# A nanobody against an acidic helix and its neighbouring strand

Covering a row of exposed carboxylates is chemically awkward: a binder has to replace the water around them with polar partners while fitting against the small residues in between. This site on the stress-response A/B barrel domain-containing protein from Rhodobacterales poses that problem along an aspartate-rich helix, flanked by a strand and a second helix.

Target sequence: MILHCVFCNIAPSTADKALADLFDGLSALCDTLNGALSFEAGPNRDFEAKSPDHGHGFIIRFADAAALEEYANDPRHIELGGQLCSLCSGGADGIIVYDLEV

Starting nanobody: QVQLQESGGGLVQAGGSLRLSCTTSGFTNPSHIISWFRQAPGEEREFVGEIRGYSGSTRYADSVKGRFTISRDNAKNTFYLQMNSLKTEDTAVYYCARRVGYDLYGTPAEYFDPWGQGTQVTVSS

The predicted pose of the binder on its target:
């Protein structure tokens, strides 16, 4: 199982509705893909003050690496990823990704 | 296998209320999006309303806005359609369906999978 963990430096100018629609869209996309098992997102509470620049994130559970590859290459994901970059300070540079094998 | 099952339909007099249930099974995504549709005899299927998974926000067709409310109970894996101030034109088979894909505002049937079997609501004058 792969946890696809994405942490975002959401720009202060980003409207709350734009972010919510993007995350709801990613959740709906996951439901079209057999190996994308869940989508969870929220604000980074940063209780230990370690990640002040990445105020939001999401985690997708994939059955395996092949499922993650299918998601990564999906044209709908590529479009939503571009929208995410447009909502971030520094575009793609505002996004950190960890792929954890569990 | 992911499945949806509607229940709670029946006969009700105009001005009355009815609550439909949509029970989900086999769903692994806690952020799934559920919509309600209805279809009267000889008519095309009509969007009624939707509750978003991540945001929890709701939206409704103009024909039911202010009278119908969608809610969820995660502990029971159930979504509800509360229908108040019912009218004879609300008579239809009601369906719940999971939205799939990323078009959050389109309602053609292929944007939803799976669909429930439907439950009949009949509003008498």
């Amino acid at each position: 199982m792969i946890l696809h963990c994405v942490f975002c430096n959401i720009a202060p100018s980003t409207a709350d509705k734009a972010l919510a629609d993007l995350f709801d869209g990613l959740s709906a996309l996951c439901d079209t893909l057999n190996g994308a098992l869940s989508f969870e997102a929220g604000p980074n509470r940063d209780f230990e003050a370690k990640s002040p620049d990445h105020g939001h994130g999401f985690i997708i559970r994939f059955a395996d690496a092949a499922a993650l590859e299918e998601y990564a290459n999906d044209p709908r994901h590529i479009e939503l990823g571009g929208q995410l970059c447009s909502l971030c300070s520094g575009g793609a540079d505002g996004i950190i990704v960890y792929d954890l094998e569990v | 296998q992911v499945q949806l099952q509607e229940s709670g339909g029946g006969l009700v007099q105009a001005g009355g209320s009815l609550r439909l249930s949509c029970t989900t099974s086999g769903f692994t995504n806690p952020s799934h999006i559920i919509s309600w549709f209805r279809q009267a005899p000889g008519e095309e299927r009509e969007f009624v309303g939707e509750i978003r998974g991540y945001s929890g926000s709701t939206r409704y067709a103009d024909s039911v806005k202010g009278r119908f409310t969608i809610s969820r109970d995660n502990a029971k894996n159930t979504f509800y359609l509360q229908m108040n101030s019912l009218k004879t034109e609300d008579t239809a088979v009601y369906y719940c369906a999971r939205r799939v894909g990323y078009d959050l505002y389109g309602t053609p049937a292929e944007y939803f999978d799976p669909w429930g079997q439907g439950t009949q609501v009949t509003v008498s004058s």

All structures and binding effects here come from computation, not experiment. Numbering is sequential along each chain and follows no antibody scheme. Each step edits the current lead, the best nanobody so far, and is compared with it.

## Around the acidic helix

Step 1 makes H32A in CDR1 and V100S in CDR3. Binder H32 only grazes target S27 and D31, while V100 rests against target D31 and T32. The pair comes out ahead in the prediction and becomes the current lead. A32 keeps the same faint contacts, and S100 brushes target A28, D31 and T32. These contacts do not explain the gain, and neither edit can take sole credit.

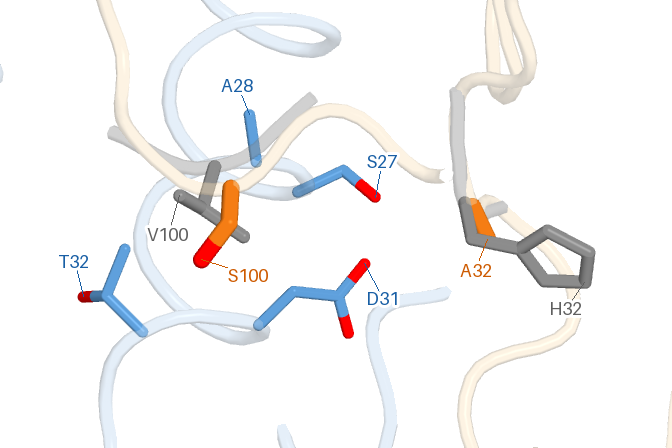
V100S and H32A near target S27, A28, D31 and T32, with old side chains gray, new ones orange and target residues blue. Throughout, dashed lines are the polar contacts of just the one model drawn; a bond that most other predictions lack is treated as absent in the text.

Step 2 combines A32H with Y102F. Binder A32 hardly meets the target, whereas Y102 lies against target G25, R76, E79 and L80 and hydrogen-bonds to E79. The variant is far inferior by the score, with no reliable bound structure. Since the starting design accommodates H32, loss of the tyrosine hydroxyl is the likelier cause.

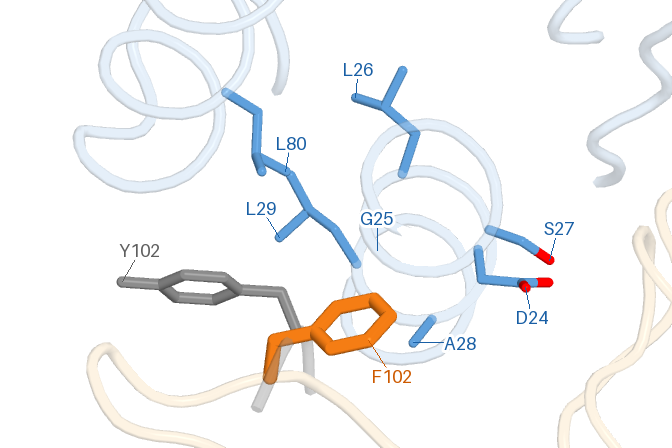
Y102F overlaid on the earlier pose, near target G25, A28, L29 and L80.

Step 3 tries N29L and R98H. Binder N29 hydrogen-bonds to target S27, D31 and the backbone of L37 and F39, and R98 forms a salt bridge with D31. The edits are predicted to be severely damaging, leaving the placement uncertain. Leucine has no polar side-chain group and histidine is shorter than arginine and mostly neutral, so target D31 may lose both partners.

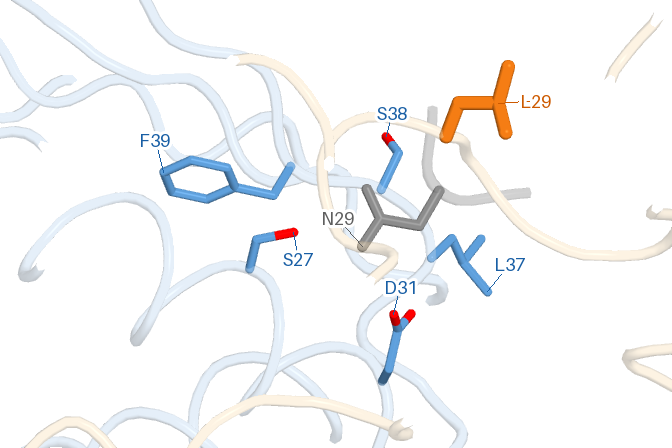
N29L overlaid on the earlier pose, near target S27, D31, L37 and F39.

Step 4 pairs Y54T with G101M. Binder Y54 covers target A20, F23, D24 and A41, while G101 makes a backbone hydrogen bond to target A28. This design comes out far behind, without a dependable binding geometry. Threonine probably cannot span the ring's patch, and methionine may crowd a close backbone approach.

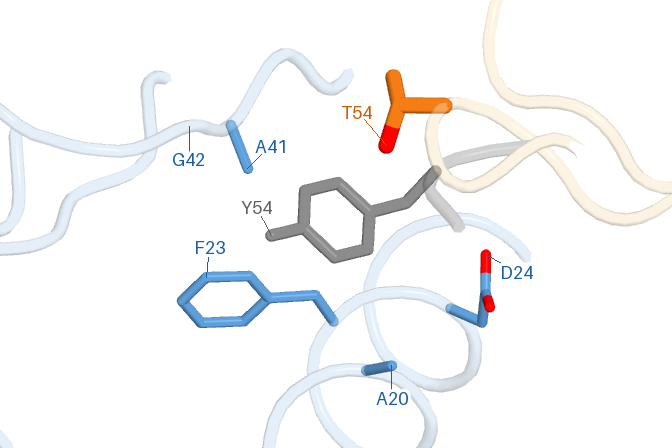
Y54T overlaid on the earlier pose, near target A20, F23, D24 and A41.

Step 5 makes S100V and T107Y. Binder S100 lightly touches target A28, D31 and T32, and T107 has no persistent target contact. By the score the result is far inferior, and its interface is unresolved. Valine fits position 100 in the starting design, which casts suspicion on the bulky tyrosine, but the contacts offer no explanation.

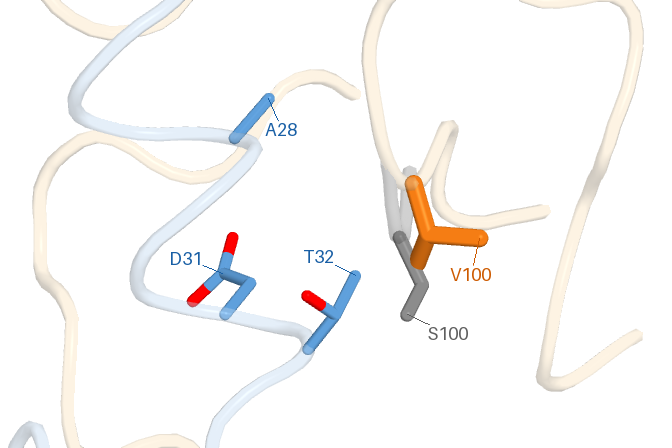
S100V beside target A28, D31 and T32.

## The strand and the flanks of the helix

Step 6 introduces P30L and G101S. Binder P30 sits against S38 and E40 on the target strand, and G101 bonds to the backbone of target A28. The prediction puts the pair far behind and gives no trustworthy complex. Proline restricts a backbone and glycine permits unusual turns, so either replacement could reshape its loop.

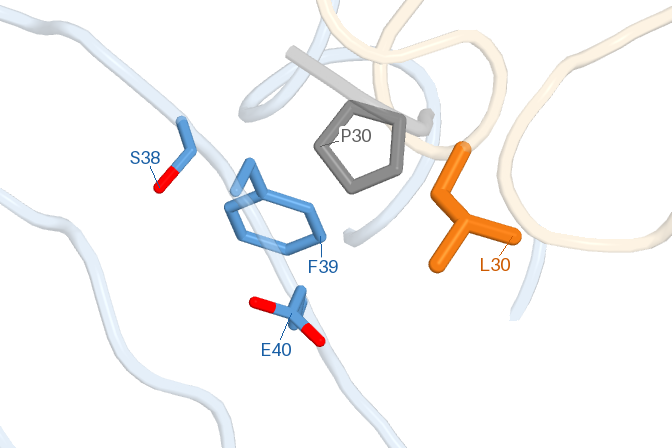
P30L overlaid on the earlier pose, near target S38, F39 and E40.

Step 7 joins T28K to Y102F. Binder T28 contacts target L37 and hydrogen-bonds to its backbone, while Y102 bonds to target E79. The combination is predicted to be highly damaging, with no clear docking position. A second loss involving phenylalanine suggests that the hydroxyl matters, although lysine could also break the strand contact.

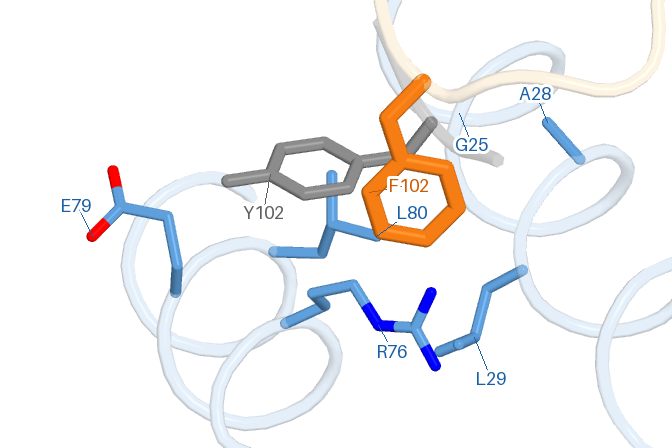
Y102F among target G25, R76, E79 and L80.

Step 8 edits CDR2 with R52T and Y54F. Binder R52 forms a salt bridge with target D21 and leans on D24, beside the patch under binder Y54. The variant is far inferior by the score and cannot be placed reliably. Phenylalanine keeps the ring, so losing a positive charge beside two aspartates seems the larger change, though it is not tested alone.

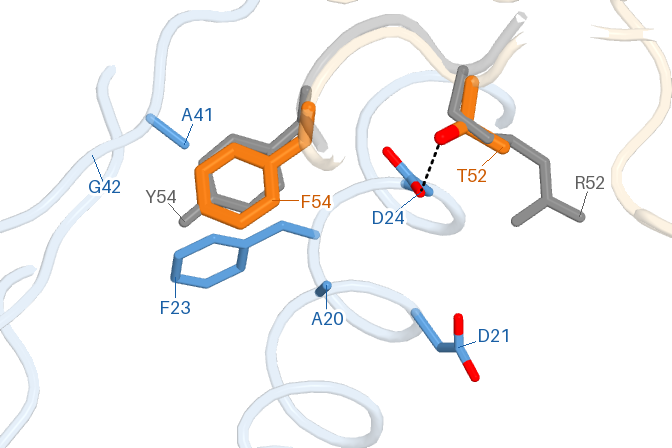
Y54F and R52T near target A20, D21, F23, D24 and A41.

Step 9 makes P30I and S100T. Binder P30 meets target S38 and E40, while S100 skims A28, D31 and T32. The edits come out far behind in the prediction, and the new contacts are unknown. Threonine resembles both residues already accommodated at position 100, so the loss of proline's rigidity is the more plausible cause.

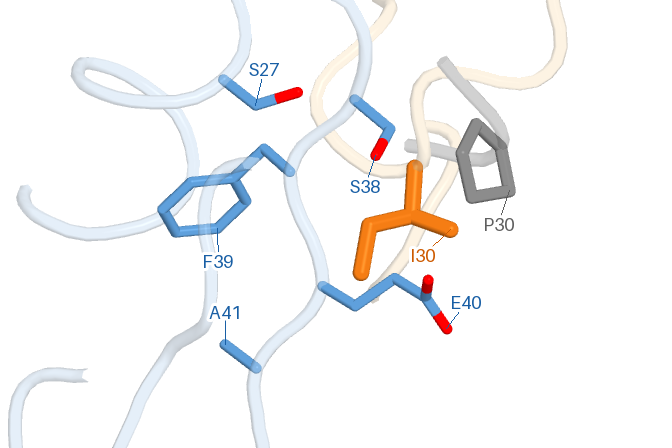
P30I overlaid on the earlier pose, near target S38, F39 and E40.

Step 10 combines A32Y and Y54L. Binder A32 is just within reach of target S27 and D31, and Y54 spans target A20, F23, D24 and A41. The predicted damage is large, with no settled binding mode. Tyrosine may be too big for position 32, or leucine may substitute poorly for a flat ring at 54.

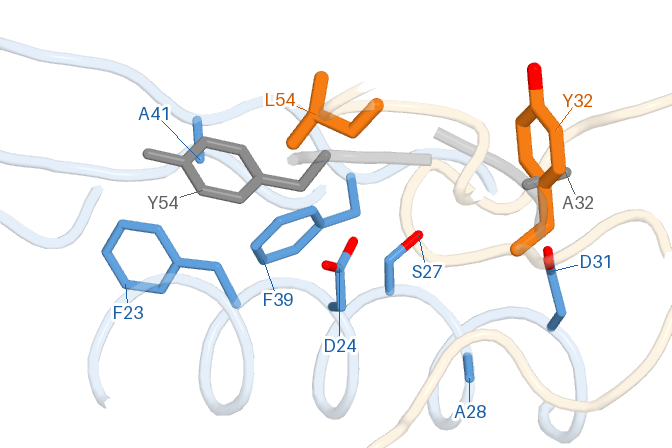
Y54L and A32Y overlaid on the earlier pose, near target F23, D24, S27, D31 and A41.

## CDR3 along the acidic helix

Step 11 tries L104T and Y105I. Binder L104 lies over target D21, D24 and G25, and Y105 hydrogen-bonds to target K17. The design is far inferior by the score and lacks a credible complex, so the step 1 design remains the current lead. Isoleucine cannot replace tyrosine's side-chain hydrogen bond, and threonine offers less nonpolar surface than leucine; either may contribute.

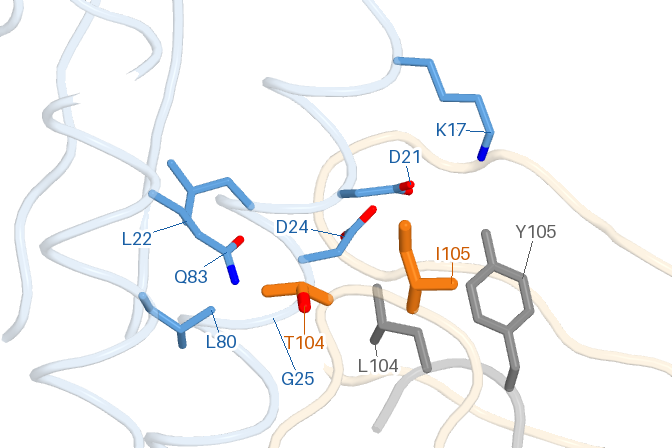
L104T and Y105I overlaid on the earlier pose, near target K17, D21, D24 and G25.

Step 12 pairs S100V with L104V. Binder S100 grazes target A28, D31 and T32, while L104 rests on D21, D24 and G25. The pair is predicted to be advantageous and becomes the current lead. V100 again sits against target D31 and T32, and V104 keeps D21 and D24 but leaves G25. Nearby, binder R52 gains a salt bridge with target D24, and binder Y105 settles against D21. The shorter residue at 104 may let these neighbours approach the helix. S100V also appears in the unfavorable step 5, so restoring that valine is no guarantee of a gain.

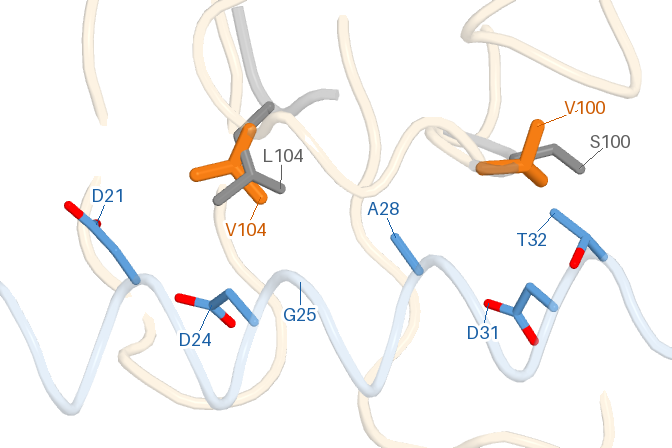
L104V and S100V along target D21, D24, G25, D31 and T32.

Step 13 makes S31D and Y105H. Binder S31 hydrogen-bonds to target S27 and the backbone of F39, while Y105 bonds to target K17 and D21. The variant comes out far behind the current lead, with no reliable placement. Aspartate brings negative charge to an acidic surface, and histidine may fall short of tyrosine's partners.

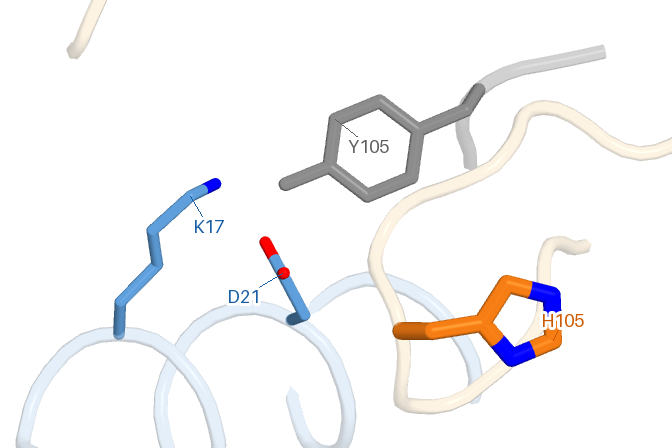
Y105H overlaid on the earlier pose, near target K17 and D21.

Step 14 introduces A32R and V104L. Binder A32 brushes target S27 and D31, and V104 contacts D21 and D24. These edits are predicted to be very damaging, and the bound geometry is uncertain. Arginine might seem suited to the nearby aspartate, but its bulk may disturb CDR1. Leucine may also undo the contacts gained in step 12.

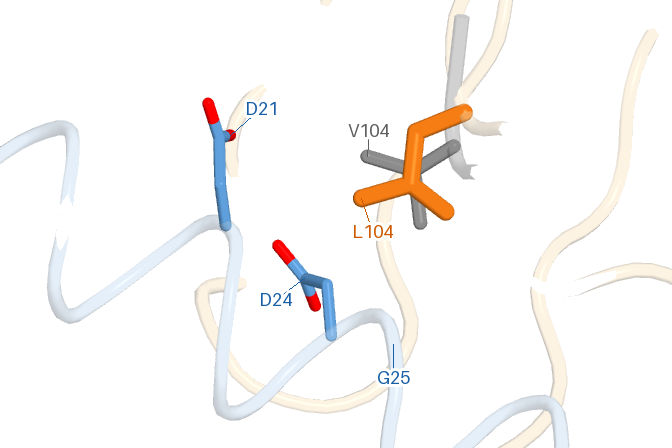
V104L beside target D21, D24 and G25.

## The strand backbone and the second helix

Step 15 combines S31A and Y102S. Binder S31 bonds to the backbone of target F39, and Y102 reaches from target G25 to R76, E79 and L80. By the score the pair is far inferior, yielding no dependable structure. Alanine removes a hydroxyl and serine removes a ring, which probably weakens both flanks of the modelled interface.

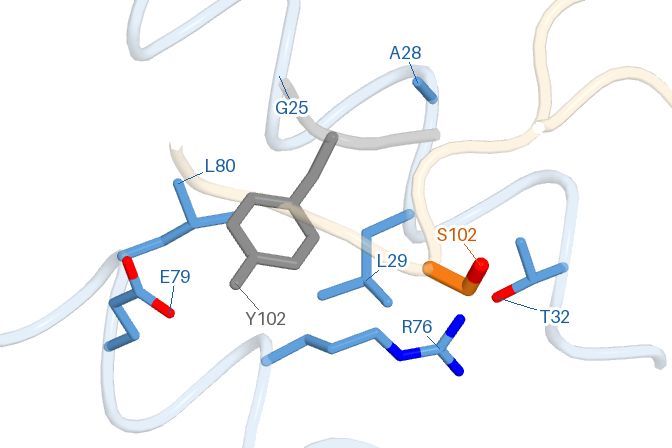
Y102S overlaid on the earlier pose, near target G25, R76, E79 and L80.

Step 16 makes T28I and G53A. Binder T28 hydrogen-bonds to the backbone of target L37, and the backbone of G53 bonds to target D24. The prediction leaves this variant far behind, its position unresolved. Isoleucine lacks threonine's hydroxyl, and even an added methyl group may distort the CDR2 turn.

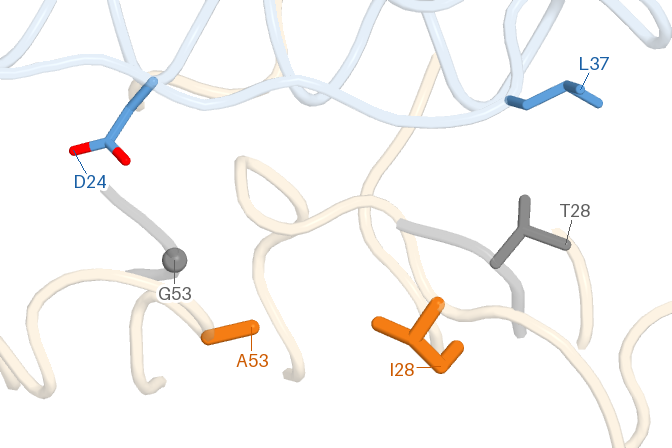
T28I and G53A overlaid on the earlier pose, near target D24 and L37.

Step 17 tries Y102N and Y105Q. Binder Y102 bridges the two helices and bonds to target E79, while Y105 engages target K17 and D21. The change is predicted to be severely damaging, with no convincing complex. Both amides can hydrogen-bond, so polarity alone apparently cannot replace the reach and packing of at least one ring.

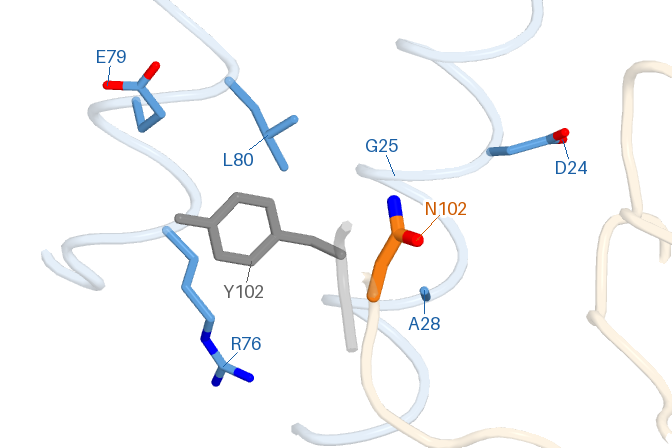
Y102N among target G25, R76, E79 and L80.

## The whole interface

The best design comes from step 12 and is far superior to the start by the score, with a confidently predicted interface. Because position 100 returns to valine, its net edits are H32A and L104V.

Final nanobody: QVQLQESGGGLVQAGGSLRLSCTTSGFTNPSAIISWFRQAPGEEREFVGEIRGYSGSTRYADSVKGRFTISRDNAKNTFYLQMNSLKTEDTAVYYCARRVGYDVYGTPAEYFDPWGQGTQVTVSS

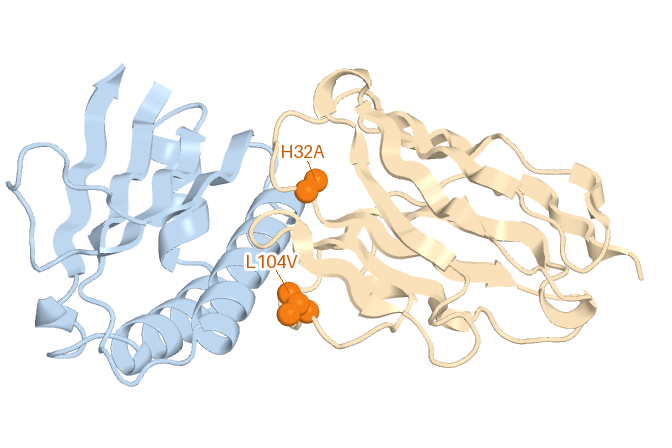
The final complex, with the target pale blue, the binder pale orange and the side chains changed by H32A and L104V as orange spheres.

Along the acidic helix, the predictions favor binder arginines at 52, facing target D21 and D24, and at 98, facing D31. Binder G53 and S55 add hydrogen bonds to D24, while I33, V100 and V104 supply compact nonpolar packing. Tyrosines suit the flanks: Y54 over target A20, F23 and A41, Y102 between the helices with a bond to E79, and Y105 beside K17 and D21. At the strand, the favored CDR1 has small polar residues at 28, 29 and 31 around P30, followed by alanine at 32.

The predictions disfavor pairs of edits that strip these polar groups or rings, replace P30, enlarge G53 or G101, or put tyrosine or arginine at 32. Since every step changes two residues, each single-position preference remains an inference.